# Antibody Fv design against a Sorangium cellulosum cupin type-2 domain-containing protein

Target sequence: MTAVALGGCADAPGSAGTHAGEEGHEGGGQARVTTLLTEPLGAAPGLEARVLTVELPPGSSSPAHRHPGQIFAYVLEGTVLTGLDGQPPVRYTQGQTWSEAPGQLHSVSRNESATAPAKLLVFFVTEPGKPVVEPAP

Starting Fv, with VH and VL each numbered sequentially: VH: QVQLVQSGAEVKKPGASVKVSCKASGYTFTDHNIQWVRQAPGQGLEWMGEILPINGNTEYTENFKDRVTMTRDTSTSTVYMELSSLRSEDTAVYYCARDNNKLGPNGFLDVWGQGTLVTVSS VL: DIQMTQSPSSLSASVGDRVTITCGASENINNLLNWYQQKPGKAPKLLIYGADNLEDGVPSRFSGSGSGTDFTLTISSLQPEDFATYYCQNVRTLPYTFGQGTKVEIK

Predicted structure:
Amino acid sequence: MTAVALGGCADAPGSAGTHAGEEGHEGGGQARVTTLLTEPLGAAPGLEARVLTVELPPGSSSPAHRHPGQIFAYVLEGTVLTGLDGQPPVRYTQGQTWSEAPGQLHSVSRNESATAPAKLLVFFVTEPGKPVVEPAP
Amino acid sequence: QVQLVQSGAEVKKPGASVKVSCKASGYTFTDHNIQWVRQAPGQGLEWMGEILPINGNTEYTENFKDRVTMTRDTSTSTVYMELSSLRSEDTAVYYCARDNNKLGPNGFLDVWGQGTLVTVSS
Amino acid sequence: DIQMTQSPSSLSASVGDRVTITCGASENINNLLNWYQQKPGKAPKLLIYGADNLEDGVPSRFSGSGSGTDFTLTISSLQPEDFATYYCQNVRTLPYTFGQGTKVEIK
Repeated sequence: MTAVALGGCADAPGSAGTHAGEEGHEGGGQARVTTLLTEPLGAAPGLEARVLTVELPPGSSSPAHRHPGQIFAYVLEGTVLTGLDGQPPVRYTQGQTWSEAPGQLHSVSRNESATAPAKLLVFFVTEPGKPVVEPAP
Repeated sequence: QVQLVQSGAEVKKPGASVKVSCKASGYTFTDHNIQWVRQAPGQGLEWMGEILPINGNTEYTENFKDRVTMTRDTSTSTVYMELSSLRSEDTAVYYCARDNNKLGPNGFLDVWGQGTLVTVSS
Repeated sequence: DIQMTQSPSSLSASVGDRVTITCGASENINNLLNWYQQKPGKAPKLLIYGADNLEDGVPSRFSGSGSGTDFTLTISSLQPEDFATYYCQNVRTLPYTFGQGTKVEIK
């Protein structure tokens, strides 16, 4: 699975590397993307659908990014602050949804909770082989 | 007991800067966000911005983004709001307030500092 | 920015009256709206969060209702200590703007 991190600082689990420590609390860890399903989309030949979960650790913030395909997001738990293009960021809570058109800028992706993770169910419709995220300027 | 205690009143001239402190106690400082709200004399409440003490991230209104800087010091459980290029219309009481995200996602301000009067006059 | 418009701007009422204050949002904010009470010379105090949840320690004569763009704060039987200015706040979309306030005066 090509998982592109949506989070900030991302040391791999199990890394023995030592970081020069800063005192104090850095932002949360990197978002964790899990693929639950990948299937050809019979209603639209040439496309595939992926069903993903995305877990945002407490306090996490992701770099601005784009998706090469269509995104539909549903908040499974917690709250996320989502900013798209130049729009003001919006707080989405459990049970709420949004969508992102192919190539749309996801400018703000944050879990504002210092103590609770946020978790999304994501449907991603794209051409086979495309990455989930692409870096943005 | 949860408390936000702000620094004392300030008198400034136009063009100067002011830095207001807000010291938190009675709770885990990094568990709650802090919002800043001001109130000019006889006027309503104006939201200025927020800071997330866990990582230092900030959001500011467009009106203030070029003049305001919010910071935090986790070792002293203190947030700071600095407003530069002061004008007479910046005369106001400045409040810090704790966002209580513990009971849900609503971002409600359950604990307020006592307010800091900043007077900008020639 | 979402504009929050309160109505009325001020009102006078007698002790025991039912008082209703409205808050209109320029865009849908779901139930992500808070109400605050402010007495002269004091910091605001949270009354209602998430449109209709009463904050602990707030008297049960206060209630909130509404969703979407139209919200109401009700004081079922006005008391002398309810003489204050009331503010609503959008907490869905940044910036988290306040309404202009409603001043409640006792006749």

All structures and effects on binding described here were computed, not measured.

## VH N55R

With VH N55R, the binder's predicted affinity held steady, and the starting design remained the template. In CDR-H2, N55 had formed a hydrogen bond with the backbone of target G59. Arginine lay against target G28 and G59 and bonded to the backbone of target P58 instead. One polar link to this loop apparently served as well as the other.

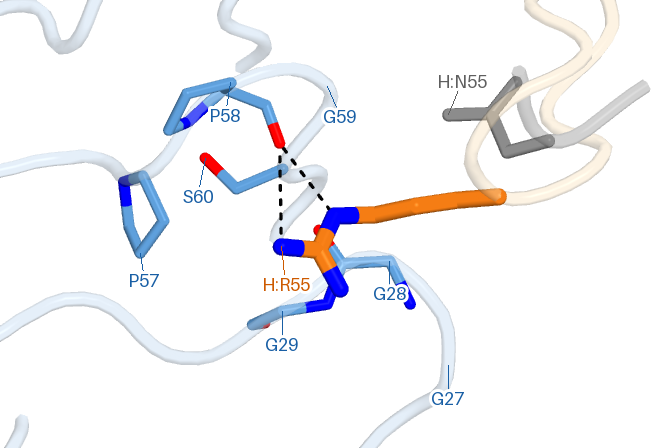
VH N55R near target G28, P58 and G59, with the old side chain in gray, the new one in orange and target residues in blue. Throughout, dashed lines are the polar contacts of just the one model drawn; the discussion ignores those that don't recur across predictions.

## VH G107L

VH G107L was predicted to be highly beneficial for binding, and this mutant became the template. Glycine at this CDR-H3 position had only grazed target R91, whereas leucine rested against it. The backbone of VH P105 also gained a hydrogen bond to that arginine, while VL Y96 lost one. Arginine has a long aliphatic stem beneath its charged tip, so leucine plausibly supplied a nonpolar partner where glycine had left a gap. Replacing glycine may also have stiffened the loop.

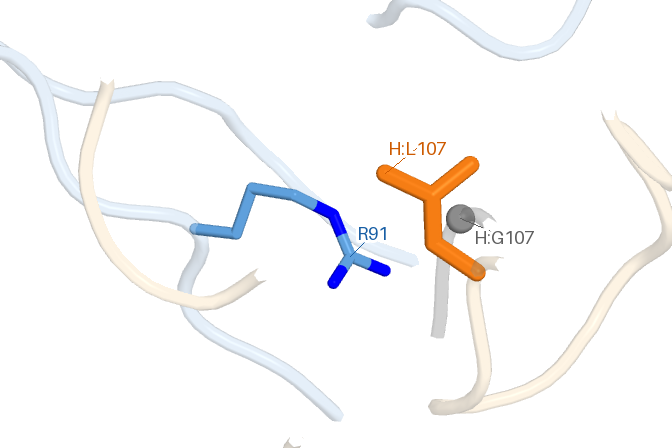
VH G107L beside target R91.

## VH P105G

Carrying VH P105G, the Fv was expected to bind about as well as the template, which was kept. Glycine preserved the CDR-H3 backbone hydrogen bond to target R91 but gave up the proline ring's contact with target T93. The ring therefore seemed to contribute little, and the main chain needed no particular side chain to make its bond.

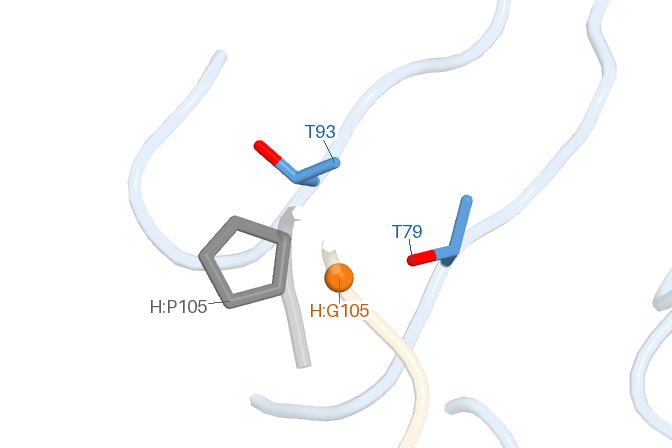
VH P105G with target T79 and T93.

## VL N30F

With VL N30F, predicted affinity fell sharply, and the substitution was dropped. N30 in CDR-L1 had made only glancing contact with target Q96. The mutant could not be placed reliably on the target, so its contacts offered no explanation. A bulky aromatic ring may have crowded this polar edge of the interface or disturbed the loop.

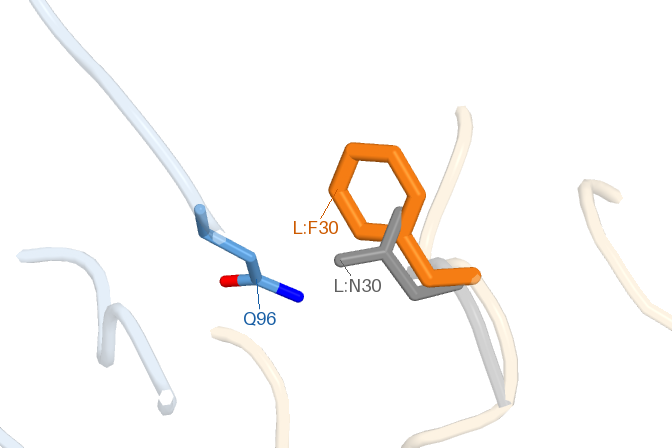
VL N30F laid onto the template's pose, near target Q96.

## VL T93I

Relative to the template, VL T93I was predicted to benefit binding, and it was carried forward. Both threonine and isoleucine at this CDR-L3 position sat against target P88 and V90, so the gain did not come from a new partner. Isoleucine keeps threonine's branched shape but replaces the hydroxyl with hydrocarbon, which probably suited the nonpolar proline and valine better.

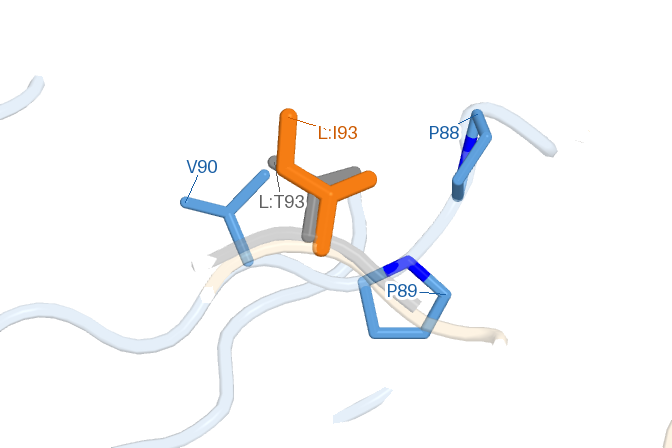
VL T93I alongside target P88, P89 and V90.

## VH D99R

Carrying VH D99R, the Fv was modelled as no different a binder from the template, and the substitution was not adopted. D99 in CDR-H3 had no lasting contact with the target. Arginine reached target E112, lying against it and forming a salt bridge, but also brought its positive charge close to target R91. The attraction and repulsion may have roughly cancelled. VL I93 also lost contact with target P88.

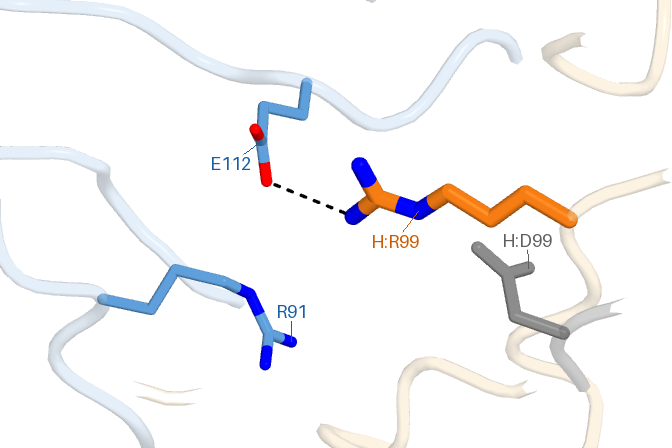
VH D99R with target R91 and E112.

## VH N55L

When the binder carried VH N55L, its computed affinity dropped steeply, so N55 stayed. Leucine touched target G28 and G59, as arginine had, but could not replace the hydrogen bond from asparagine to the target backbone. VL I93 again lost target P88. Since asparagine and arginine both bonded to this loop and leucine did not, the position appeared to need a hydrogen-bond donor more than added nonpolar surface.

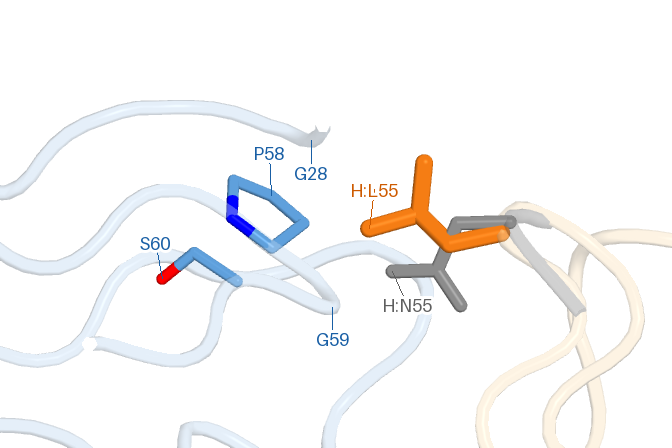
VH N55L near target G28, P58, G59 and S60.

## VL Y96F

VL Y96F was likely neutral for binding, according to the prediction, and the template was unchanged. In the template, this CDR-L3 tyrosine leaned on target R91 and hydrogen-bonded to target E112. Phenylalanine kept the ring contact but had no hydroxyl for the bond. Elsewhere, VH L52 and N57 lost their contacts with target G59, and VL I93 its contact with target P88. The hydroxyl thus seemed dispensable as long as the ring remained.

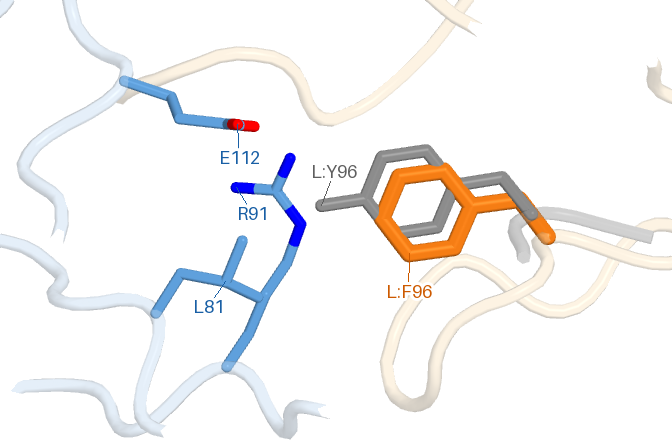
VL Y96F with target L81, R91 and E112.

## VL L94Q

Carrying VL L94Q, the Fv was predicted to be a much weaker binder, and the mutant was discarded. L94 in CDR-L3 had nestled against target L81 and P89 while its backbone hydrogen-bonded to that of P89. No dependable pose emerged with glutamine. A polar amide would be a poor match for this nonpolar patch, so the substitution probably removed an anchor of the interface.

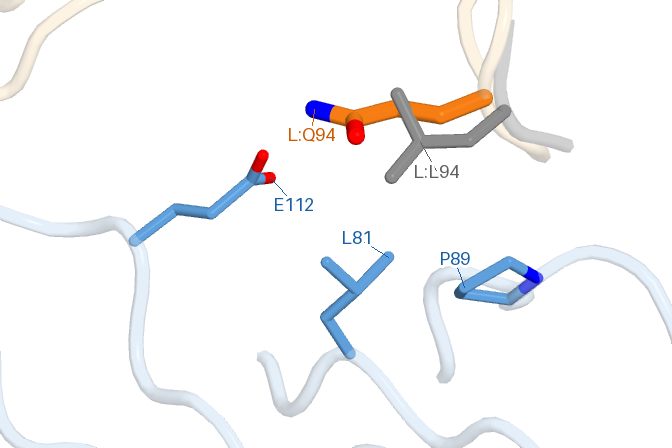
VL L94Q laid onto the template's pose, near target L81, P89 and E112.

## VH T58S

With VH T58S, expected affinity stayed about level, and threonine was retained. The backbone of T58 in CDR-H2 had hydrogen-bonded to target R110, which serine merely brushed. The bond from VH N57 to target G59 and the contact between VL I93 and target P88 also disappeared. These contacts seemed to be peripheral, given how little their loss cost.

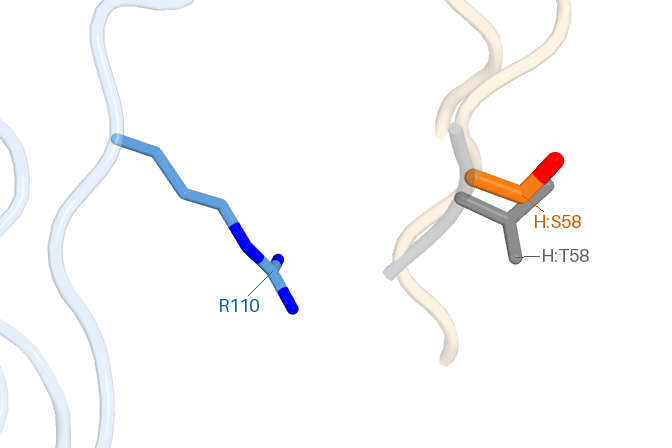
VH T58S next to target R110.

## VL R92K

VL R92K was predicted to be detrimental to binding and was not kept. R92 in CDR-L3 lay against target V90 and paired its backbone with that of target R91. Lysine preserved both interactions and added hydrogen bonds to target Q96 and the backbone of target R91. The contacts did not explain the loss, but the result suggested that positive charge alone could not stand in for arginine.

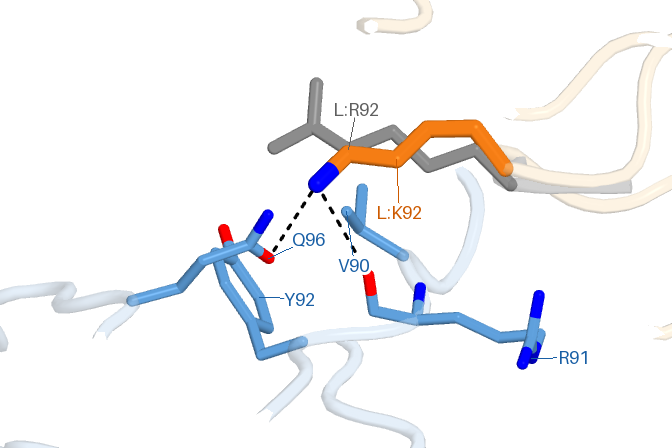
VL R92K with target V90, R91, Y92 and Q96.

## VH N101D

Carrying VH N101D, the Fv was computed to be a stronger binder, and it became the new template. N101 in CDR-H3 had only skimmed target E112 and S113. Aspartate formed a hydrogen bond with S113, while VL I93 lost contact with target P88. A carboxylate is a good hydrogen-bond acceptor, which may have helped at this polar loop, although the added charge could also have acted within the binder.

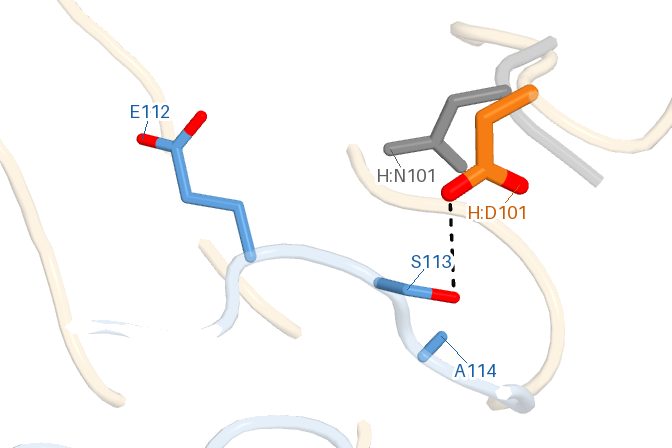
VH N101D near target E112, S113 and A114.

## VL L32I

With VL L32I, modelled affinity fell a long way, and leucine stayed in the template. L32 in CDR-L1 had lightly touched target R91 and T93, and isoleucine kept only the faint contact with T93. So small a change in contacts hardly accounted for the result. Isoleucine branches closer to the backbone than leucine and may have disturbed the arrangement of the neighboring binder loops.

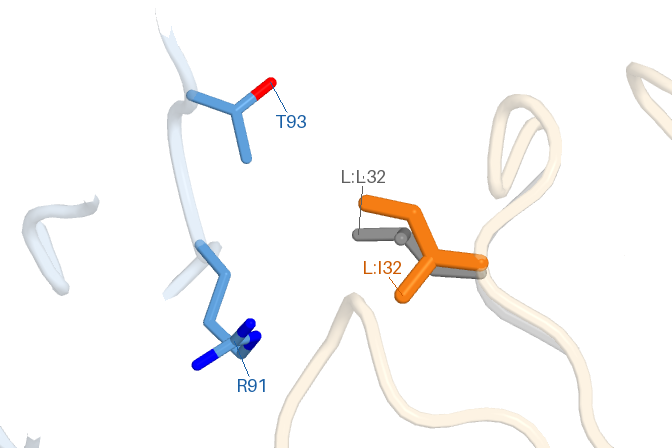
VL L32I with target R91 and T93.

## VL R92W

Relative to the template, VL R92W was predicted to be strongly detrimental, and it was rejected. Tryptophan kept the backbone pairing with target R91 and extended the side-chain contact from target V90 to R91, Y92 and Q96. VL I93 regained target P88, but VL Y96 lost its bond to target E112, and VH E59 came close to that same acidic residue. The large ring may have shifted the fit unfavorably. As with lysine, a replacement that made more contacts fared worse than arginine.

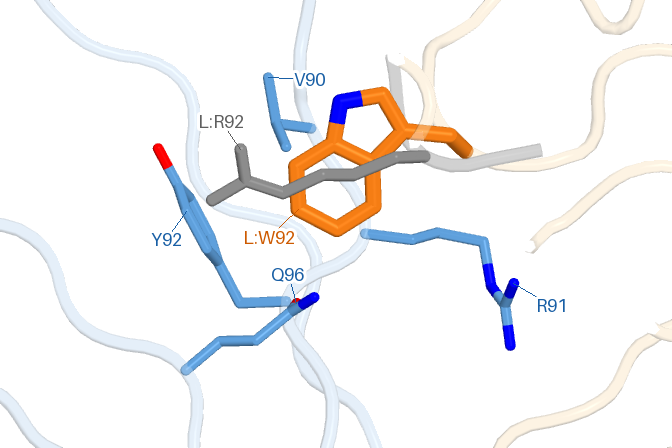
VL R92W among target V90, R91, Y92 and Q96.

## VL L32H

Carrying VL L32H, the Fv was expected to bind much like the template, which stayed in place. Where leucine had made only light contact, histidine hydrogen-bonded to target R91 and Q96 and rested on target T93. VH I54 and L103 gained contacts with target A114 and A116, respectively, but VL Y96 lost its hold on target R91 and E112. Gains and losses may have balanced. Like leucine, histidine is unbranched at the beta carbon, consistent with shape having been the problem for isoleucine.

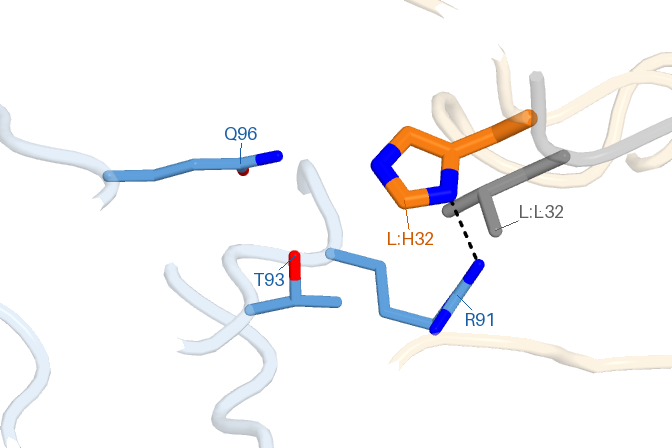
VL L32H with target R91, T93 and Q96.

## VH P105S

With VH P105S, predicted affinity was essentially unchanged, and proline was retained. Serine kept both the backbone hydrogen bond to target R91 and the contact with target T93, although VH D101 lost its bond to target S113. Together with the glycine mutant, this suggested that the position worked mainly through its backbone and tolerated small side chains.

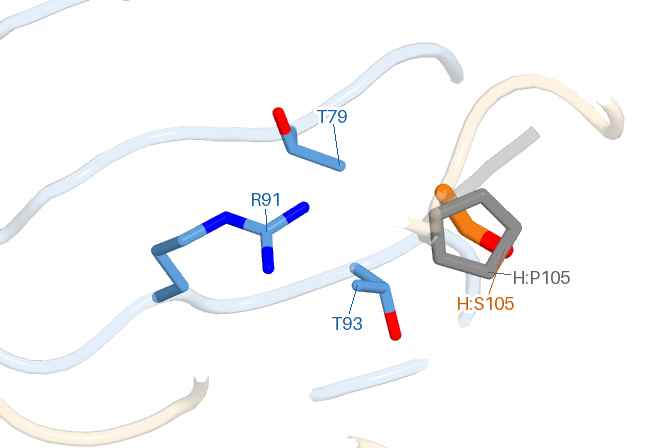
VH P105S near target T79, R91 and T93.

## VH D99R with D101 in the template

On the template containing VH D101, VH D99R was predicted to be beneficial, and it was adopted. Arginine again reached from a position without steady contact to lie against target E112 and form a salt bridge, still close to the like charge of target R91. VH D101 lost its bond to target S113.

The arginine's contacts matched those of the earlier, neutral D99R mutant, and the two mutants differed only by N101D. The nearby aspartate may have offset the arginine's charge or helped to position it, though the contacts did not establish either explanation.

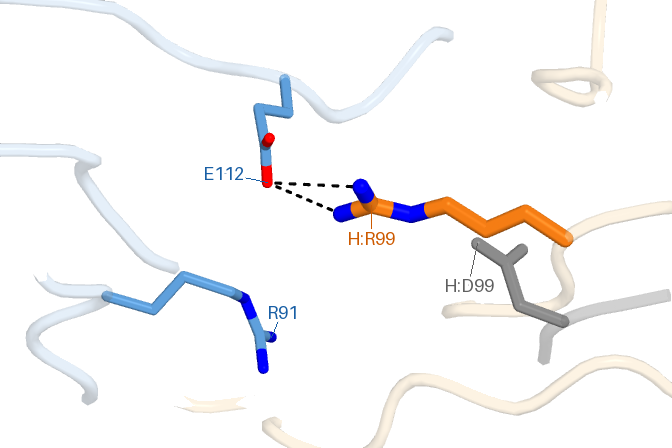
VH D99R in the D101 template, with target R91 and E112.

## Final design

The best design combined VH D99R/N101D/G107L with VL T93I. It was predicted to bind far better than the starting Fv, and its interface was modelled with confidence.

Final Fv: VH: QVQLVQSGAEVKKPGASVKVSCKASGYTFTDHNIQWVRQAPGQGLEWMGEILPINGNTEYTENFKDRVTMTRDTSTSTVYMELSSLRSEDTAVYYCARRNDKLGPNLFLDVWGQGTLVTVSS VL: DIQMTQSPSSLSASVGDRVTITCGASENINNLLNWYQQKPGKAPKLLIYGADNLEDGVPSRFSGSGSGTDFTLTISSLQPEDFATYYCQNVRILPYTFGQGTKVEIK

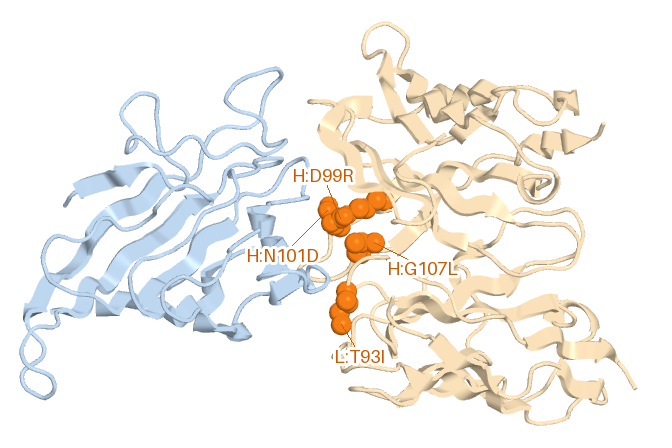
The final complex, with the target in pale blue, the binder in pale orange and side chains that differ from the start as orange spheres.

## What the predictions favored for this target

The modelled interface centered on target R91 and the nonpolar patch formed by target L81, P89 and V90. The predictions favored leucine at VH 107 against R91, with isoleucine at VL 93 and leucine at VL 94 on the patch. Arginine was preferred at VL 92, whose backbone paired with the target strand. Either tyrosine or phenylalanine served at VL 96, and proline, glycine or serine at VH 105.

At the target's loops, the predictions favored polar partners. VH 55 did best with a side chain able to donate a hydrogen bond to the backbone around target P58 and G59. Aspartate was favored at VH 101, near target S113, and arginine at VH 99 for target E112, although that arginine helped only with D101 present.

The substitutions to avoid, by prediction, were leucine at VH 55, glutamine at VL 94, lysine or tryptophan at VL 92, phenylalanine at VL 30 and isoleucine at VL 32. Extra contacts did not reliably improve predicted binding, and the two CDR-L1 positions proved sensitive despite lying only lightly against the target.